# Antibody Fv variants against the molecular chaperone DnaJ

Target, DnaJ from an unclassified Pseudoxanthomonas (possibly one domain): MRRLALVAMLGLGISAAAFAQDIAESPDSDIGYASPEAALEALRNKPGVTLKEQNDWVVLNDRETLTLWSITTAQHPAHPTAVKRAVLEKDGGVYLDMQVKCGASKAVCDEVVRQFQQLNDGIRKSMGQ

Starting Fv, numbered sequentially along each chain: VH: QVQLVQSGAEVKETGESLNISCKVSGNSLGSPYVSWVRQMPGNGLEWMGRINLYDSSTNYRPSFQGHVTISADKSTSTAYLQWRSLKASDTAMYYCARKELYFPLELITAIVLLIWGQGTMVTVSS VL: EIVMTQSPLTLPVTPGAPASISCRSSQSLLYRDGFSYLDWYLQKPGQSPQLLIYLASNRFSGVPDRFSGSGSGTDFTLKISRVEAEDVGVYYCMQSLEGLDFGQGTRLEIK

Predicted starting complex, target first:
Amino acid sequence: MRRLALVAMLGLGISAAAFAQDIAESPDSDIGYASPEAALEALRNKPGVTLKEQNDWVVLNDRETLTLWSITTAQHPAHPTAVKRAVLEKDGGVYLDMQVKCGASKAVCDEVVRQFQQLNDGIRKSMGQ
Amino acid sequence: QVQLVQSGAEVKETGESLNISCKVSGNSLGSPYVSWVRQMPGNGLEWMGRINLYDSSTNYRPSFQGHVTISADKSTSTAYLQWRSLKASDTAMYYCARKELYFPLELITAIVLLIWGQGTMVTVSS
Amino acid sequence: EIVMTQSPLTLPVTPGAPASISCRSSQSLLYRDGFSYLDWYLQKPGQSPQLLIYLASNRFSGVPDRFSGSGSGTDFTLKISRVEAEDVGVYYCMQSLEGLDFGQGTRLEIK
Repeated sequence: MRRLALVAMLGLGISAAAFAQDIAESPDSDIGYASPEAALEALRNKPGVTLKEQNDWVVLNDRETLTLWSITTAQHPAHPTAVKRAVLEKDGGVYLDMQVKCGASKAVCDEVVRQFQQLNDGIRKSMGQ
Repeated sequence: QVQLVQSGAEVKETGESLNISCKVSGNSLGSPYVSWVRQMPGNGLEWMGRINLYDSSTNYRPSFQGHVTISADKSTSTAYLQWRSLKASDTAMYYCARKELYFPLELITAIVLLIWGQGTMVTVSS
Repeated sequence: EIVMTQSPLTLPVTPGAPASISCRSSQSLLYRDGFSYLDWYLQKPGQSPQLLIYLASNRFSGVPDRFSGSGSGTDFTLKISRVEAEDVGVYYCMQSLEGLDFGQGTRLEIK
């Protein structure tokens, strides 16, 4: 079920508005690290960060900064990629700031962004209820 | 980490007014909505309605509309459930509940879970 | 408003036997993120509801692995592989896709 849930989310539609808001644009790496590999090394050693591998992703939860990281393993088609999702509360709502550093082809990187935008859309939907 | 702390148990008589509270405390990463849930003795859980703590807008289940008032104080992050004139049928346990972000280790994403207050028992005698 | 229908409403079980509880929603709970927004709660006597399963099939932290959830869309099942005395209480399914709605509850009893 968990593997299938991830695959099912990969096949879902796209929200154009959420897509525009979630795209990273900084040349200094809006993820706050020079590379996905640098992020993984720093976060793996950071106290209070929990880590799990699932479906060729390393998922790290940094509770100190309310940030969820998804960083590819070498086996993932999108390798090397890091997805940073920081949770902000603003104006009575939950705001997800998503930054992506993706070193794969454009088509692969675009699909990664689309899939995480769908996940973010689900969080926003649920919080609005 | 968020907690919903409800006011204490109430023993009231028919016709009295009552205001019970639900304070959202701790580091808040949740929905602006606080829901109220009723559980009559020996019965199941019933969603009554919700309030947005930010703008005080409300939504009621139609069967509760006009029978209770849901309100909030944004400055204290507190939601209220209020009766102008209690009836014996208002005897019940009342919970508040709020959606919060949760970061499970078994998924690649954050998810949303409902966090419950401890409950407020209201007993109304004639 | 989504109508949530549980069956059975009362479930007497011999200790150590499996148990199964069904929940059906009047509308699909499957959202475009791939999750079905269906949670299972246990309310033990004298206690607040406690989360068991979230998003149809995920065990909440600390919940024993004898509890499992399955289903998608409109039909969901909670299973307990081996019922223990501490499992006594009322089980609720709850939808969280459009507001909140609860099933009627299933009272699990040791016979």

All structures and binding changes here come from a model's predictions for each variant, not from measurement.

## Variant 1

Heavy-chain R50K, in CDR-H2, is predicted to be neutral, and the starting design stays. Lysine keeps arginine's positive charge and its hydrogen bond to the backbone of target Gln129, so either donor appears adequate.

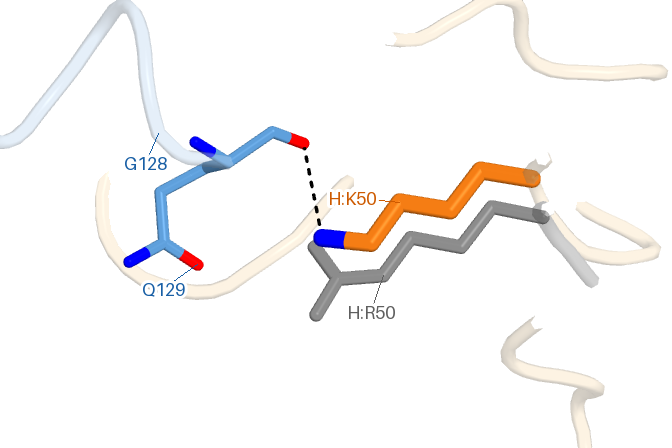
Heavy-chain R50K near target Gly128 and Gln129, with the old side chain gray, the new one orange and target residues blue. Here and below, any dashes link polar atoms that lie close in one sampled model; the discussion ignores those that don't recur across predictions.

## Variant 2

Heavy-chain T109I, in CDR-H3, scores below the starting design and is dropped. Threonine only grazes target Leu68 and Arg85, whereas isoleucine rests against Leu6, Leu10 and Leu119. The added hydrophobic contact brings no benefit, perhaps because the hydroxyl better suits a position near Arg85.

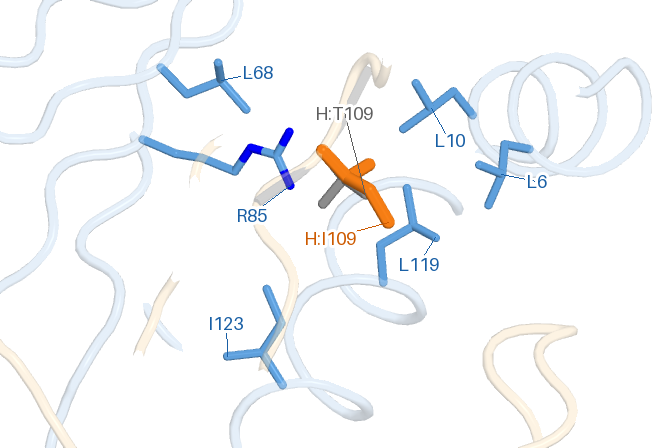
Heavy-chain T109I with target Leu6, Leu10, Leu68, Arg85, Leu119 and Ile123.

## Variant 3

Heavy-chain T109V also ranks lower than the starting design. Valine trades threonine's faint contacts for a marginal one with target Leu119. Since it is about threonine's size, the missing hydroxyl explains both losses here more plausibly than bulk does. Thr109 stays.

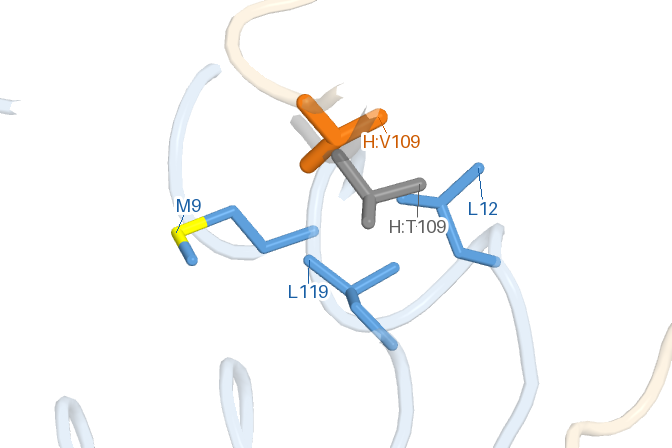
Heavy-chain T109V near target Met9, Leu12 and Leu119, with the old binder overlaid on the new pose.

## Variant 4

Light-chain G34Y, in CDR-L1, is computed to be unfavorable and is discarded. Glycine hardly reaches target Met9, while tyrosine lies against and hydrogen-bonds to Gln118. However, light-chain Asp33 leaves target Gly122, and both heavy-chain Lys99 and light-chain Gly99 lose contact with Gln129. The ring may win its contact by displacing the binder elsewhere.

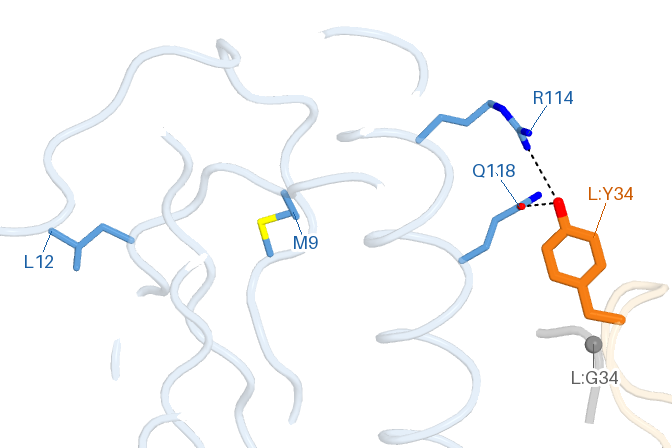
Light-chain G34Y with target Met9, Leu12, Arg114 and Gln118.

## Variant 5

Light-chain D33W scores below the starting design and is not kept. Aspartate sits against Gly122 in the target's C-terminal helix, but tryptophan merely brushes Met9 and Gln118. Light-chain Tyr31 and Tyr37 also lose their hydrogen bonds to Asp121 and the Gly122 backbone, suggesting that CDR-L1 fits the helix less closely.

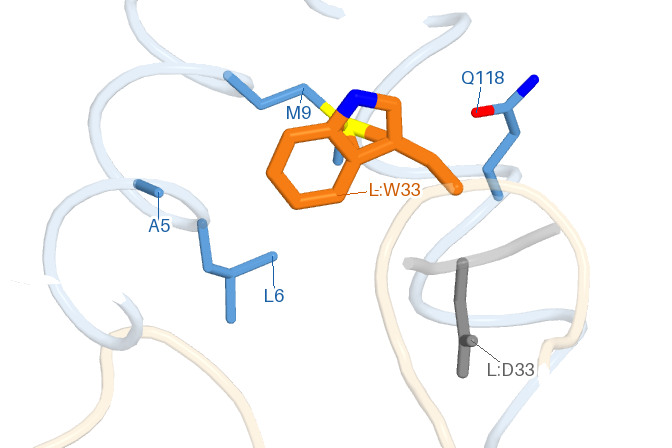
Light-chain D33W near target Ala5, Leu6, Met9 and Gln118, with the old binder overlaid on the new pose.

## Variant 6

Heavy-chain L101M + light-chain Y31D is predicted to be strongly deleterious, and both are dropped. In CDR-H3, methionine keeps leucine's contact with target Met127 but loses Val87. Aspartate forms a salt bridge with target Lys125, giving up tyrosine's hydrogen bond to Asp121 and its cover over Asp121, Gly122 and Lys125. Light-chain Arg32 loses its salt bridge to Asp121 too. Reduced packing is a likely cause, though neither replacement can be singled out.

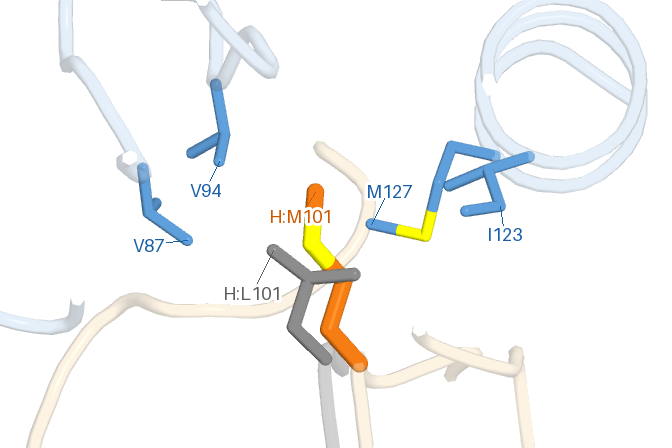
Heavy-chain L101M with target Val87, Val94, Ile123 and Met127.

## Variant 7

Light-chain D33N ranks lower than the starting design and is set aside. Asparagine has aspartate's shape without its charge, yet makes only glancing contact with target Gln118 and Gly122. Size alone therefore seems not to explain the preference for aspartate.

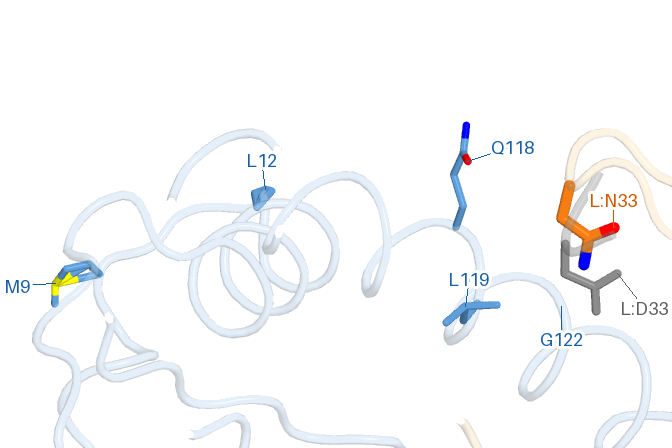
Light-chain D33N with target Met9, Leu12, Gln118, Leu119 and Gly122.

## Variant 8

Light-chain D33T is computed to be unfavorable, so Asp33 remains. Threonine likewise only skims target Gln118 and Gly122. Tryptophan, asparagine and threonine all remove the charge and loosen the Gly122 contact, so the carboxylate may help hold this loop in position.

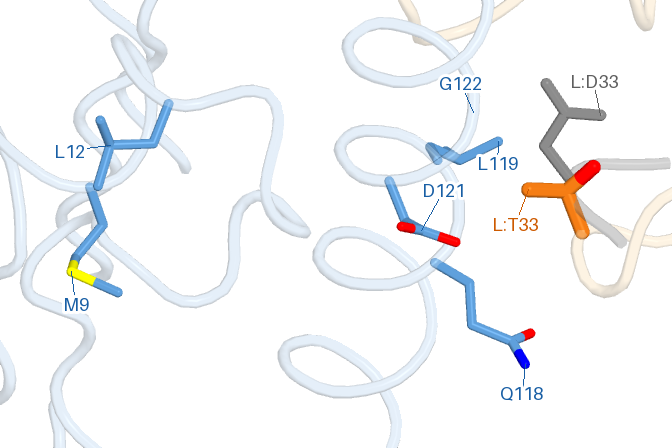
Light-chain D33T with target Met9, Leu12, Gln118, Leu119, Asp121 and Gly122.

## Variant 9

Heavy-chain L29W + K99Q scores far below the starting design and is discarded. Originally, Leu29 in CDR-H1 touches target Leu66, while Lys99 in CDR-H3 hydrogen-bonds to the Ser126 backbone and lies along Gln129. The variant cannot be placed reliably, so its contacts are unknown. Added bulk or lost positive charge could each be responsible.

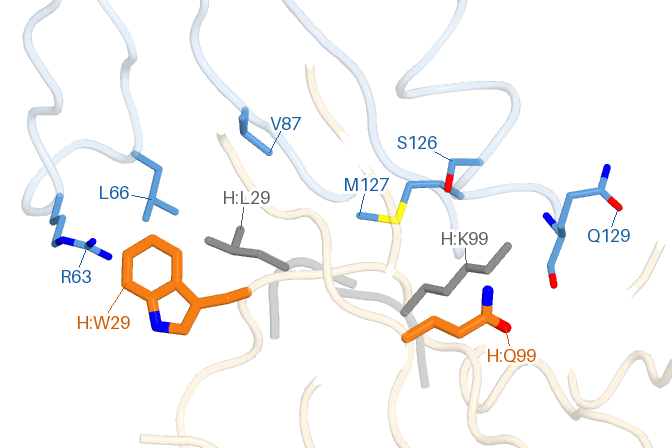
Heavy-chain L29W + K99Q overlaid on the earlier design's pose, with target Arg63, Leu66, Val87, Ser126, Met127 and Gln129.

## Variant 10

Light-chain Y31W + R32S is predicted to be deleterious and is not carried forward. Tryptophan retains only target Lys125 among tyrosine's partners, and serine exchanges arginine's salt bridge with Asp121 for a backbone hydrogen bond to Gln118. As in variant 6, both positions let go of Asp121, which may account for the decline.

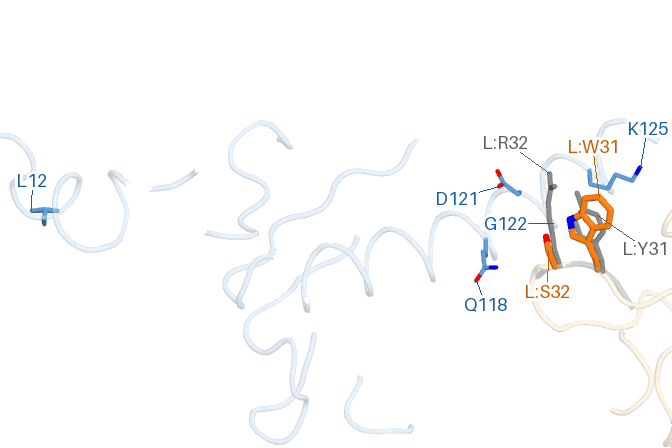
Light-chain Y31W + R32S with target Leu12, Gln118, Asp121, Gly122 and Lys125.

## Variant 11

Light-chain L97N, in CDR-L3, ranks level with the starting design, which is retained. Leucine leans on target Lys125. Asparagine hydrogen-bonds to it instead and adds backbone hydrogen bonds to Lys125 and Gln129. Losses elsewhere, including the bond from light-chain Tyr37 to target Gly122, may cancel these gains.

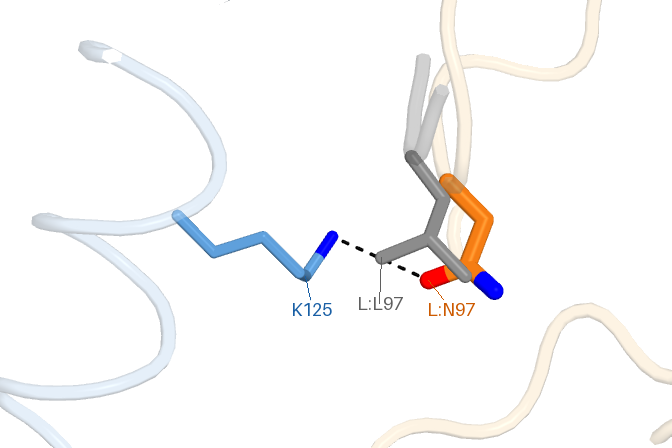
Light-chain L97N beside target Lys125.

## Variant 12

Heavy-chain V112P, in CDR-H3, is computed to be favorable and becomes the best design so far. Proline meets the same target residues as valine: Ile123, Ser126 and Met127. Elsewhere, heavy-chain Lys99 gains a hydrogen bond to Ser126, and heavy-chain Leu29 and Ile108 reach Val87 and Trp57, respectively, although light-chain Tyr31 loses its bond to Asp121. Proline may preserve the nonpolar contact while settling the loop differently.

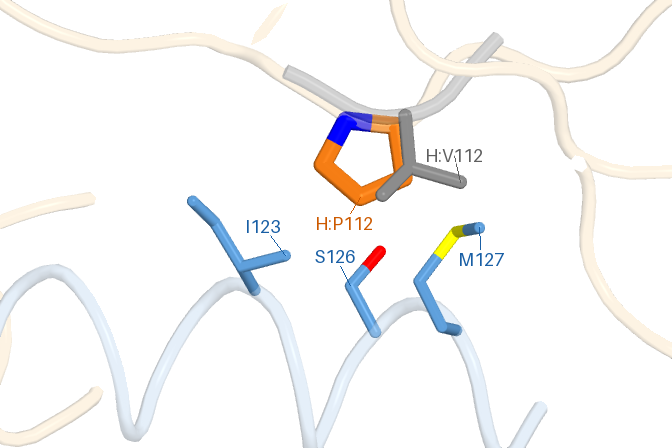
Heavy-chain V112P with target Ile123, Ser126 and Met127.

## Variant 13

Heavy-chain Y102F, added to V112P, scores above the best design so far and is kept. Neither ring contacts the target consistently, so direct contacts do not explain the gain. Nearby heavy-chain Leu105 now reaches target Leu51 and Val59, hinting that removing the hydroxyl changes how CDR-H3 lies on the strands.

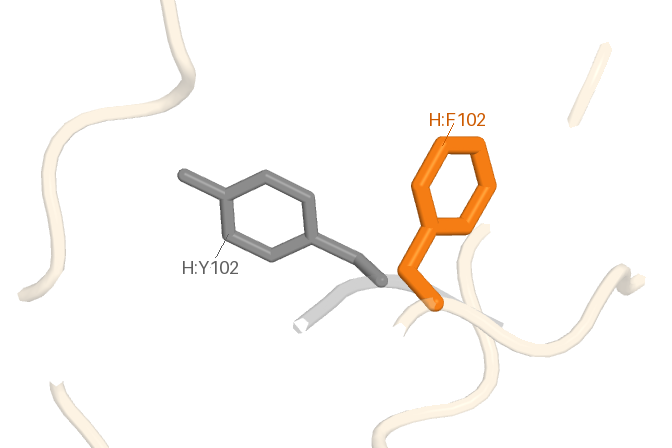
Heavy-chain Y102F, with no target residue close enough to be drawn.

## Variant 14

Heavy-chain I108G + P112F ranks higher than the best design so far, and both replacements are carried forward with Y102F. Glycine gives up isoleucine's contacts with target Trp57, Val59, Phe116 and Leu119 but keeps the backbone hydrogen bond to Arg85. Phenylalanine retains proline's partners and extends to Val94. Heavy-chain Pro32 also gains target Gly93 and Met127, and heavy-chain Leu105 gains Leu60. The ring may fill the hydrophobic space between helix and strand while glycine lets the loop adjust, but their contributions cannot be separated.

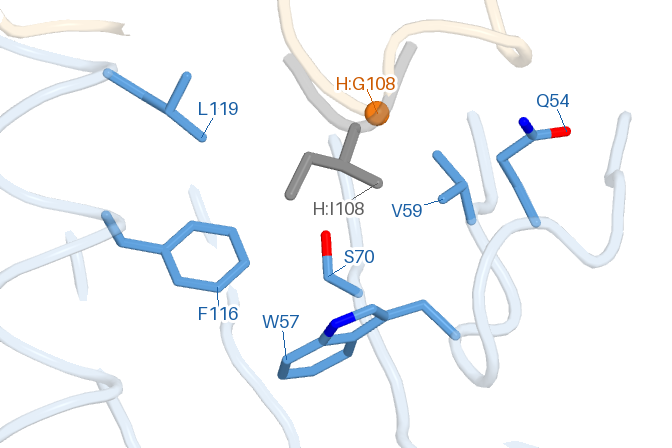
Heavy-chain I108G with target Gln54, Trp57, Val59, Ser70, Phe116 and Leu119.

## Variant 15

Heavy-chain L29P is predicted to be neutral relative to the best design so far, so Leu29 stays. Leucine now contacts target Val87 and Glu89, while proline contacts Val87 and Leu66. Either nonpolar side chain seems sufficient for this patch.

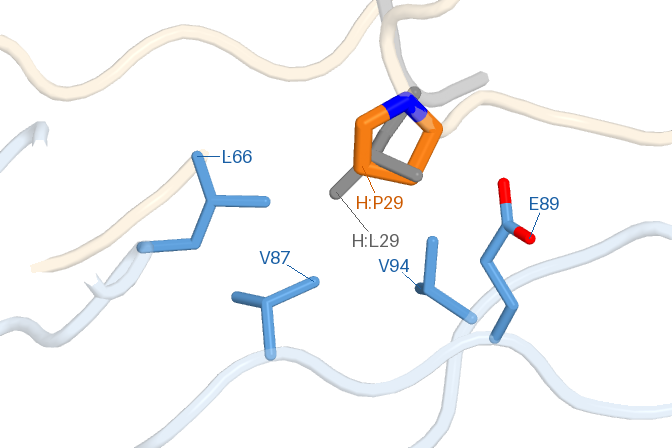
Heavy-chain L29P with target Leu66, Val87, Glu89 and Val94.

## Variant 16

Light-chain L97N, now tested alongside the CDR-H3 replacements, scores about the same as the best design so far and is not adopted. Asparagine again substitutes hydrogen bonds for leucine's contact with target Lys125, while light-chain Glu98 loses its salt bridge to that lysine. Lys125 appears to accept nonpolar or polar partners about equally.

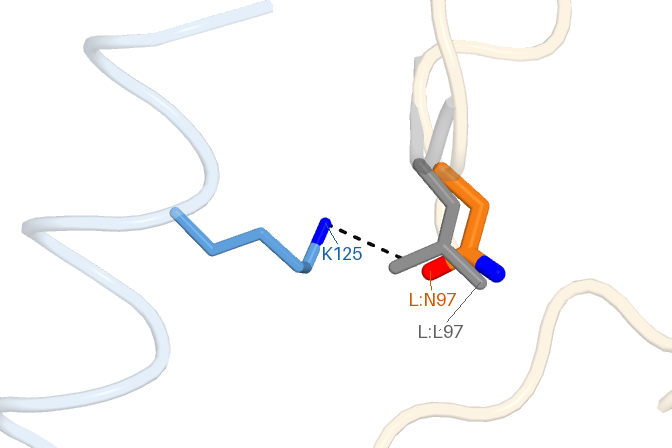
Light-chain L97N next to target Lys125.

## Variant 17

Heavy-chain Y54K, in CDR-H2, is computed to be unfavorable against the best design so far and is dropped. Tyrosine covers the target loop at Asp91 and Gly92 and hydrogen-bonds to Asp91. Lysine forms no salt bridge with that aspartate and only brushes Gly92, while heavy-chain Pro32 loses target Gly92, Gly93 and Met127. The flat ring probably seats this loop better than a flexible charged chain does.

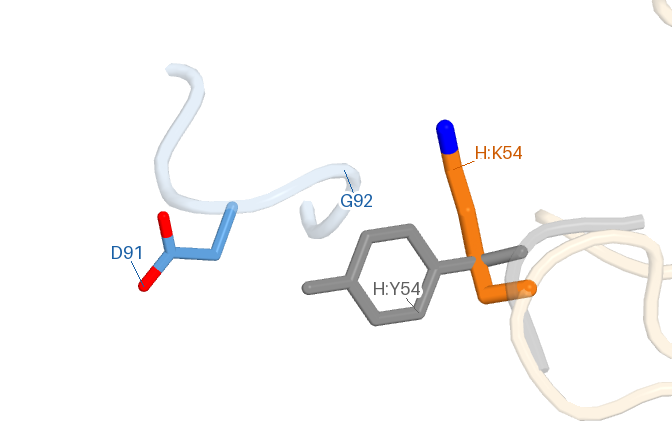
Heavy-chain Y54K with target Asp91 and Gly92.

## The final design

The best design overall is variant 14, which differs from the start by heavy-chain Y102F + I108G + V112F. It ranks far higher than the starting design, and its interface is predicted with confidence.

Final sequence: VH: QVQLVQSGAEVKETGESLNISCKVSGNSLGSPYVSWVRQMPGNGLEWMGRINLYDSSTNYRPSFQGHVTISADKSTSTAYLQWRSLKASDTAMYYCARKELFFPLELGTAIFLLIWGQGTMVTVSS VL: EIVMTQSPLTLPVTPGAPASISCRSSQSLLYRDGFSYLDWYLQKPGQSPQLLIYLASNRFSGVPDRFSGSGSGTDFTLKISRVEAEDVGVYYCMQSLEGLDFGQGTRLEIK

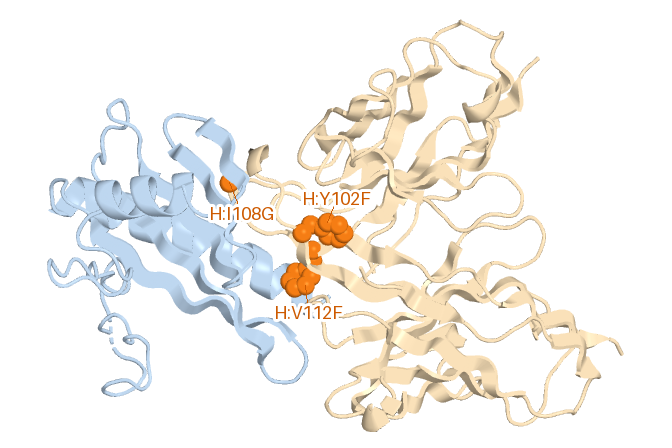
The final complex, with the target pale blue, the binder pale orange and side chains that differ from the start as orange spheres.

## What this target wants from a binder

The predictions favor a hydrophobic CDR-H3 spanning the target's strands and C-terminal helix. On the heavy chain, Phe112 meets target Val94, Ile123, Ser126 and Met127, Leu101 and Phe103 cover Val87, and Leu105 lies across Thr50 to Lys52, Val59 and Leu60. Phenylalanine is preferred to tyrosine at 102, and glycine at 108 is supported only together with Phe112.

Polar contacts frame this core. Heavy-chain Thr109 and the Gly108 backbone hydrogen-bond to target Arg85, heavy-chain Lys99 to Ser126, and heavy-chain Tyr54 to Asp91. Along the helix, the predictions favor keeping light-chain Tyr31 over target Asp121, Gly122 and Lys125, a positive Arg32 opposite Asp121, Asp33 against Gly122, and a small Gly34.

There is predicted room for lysine at heavy-chain 50, proline at heavy-chain 29 and asparagine at light-chain 97. The predictions disfavor aliphatic replacements for heavy-chain Thr109, lysine at heavy-chain 54, and uncharged replacements for light-chain Asp33. The paired replacements of variants 6 and 9 are the most costly. Throughout, a new contact is worth judging by what it displaces elsewhere in the interface.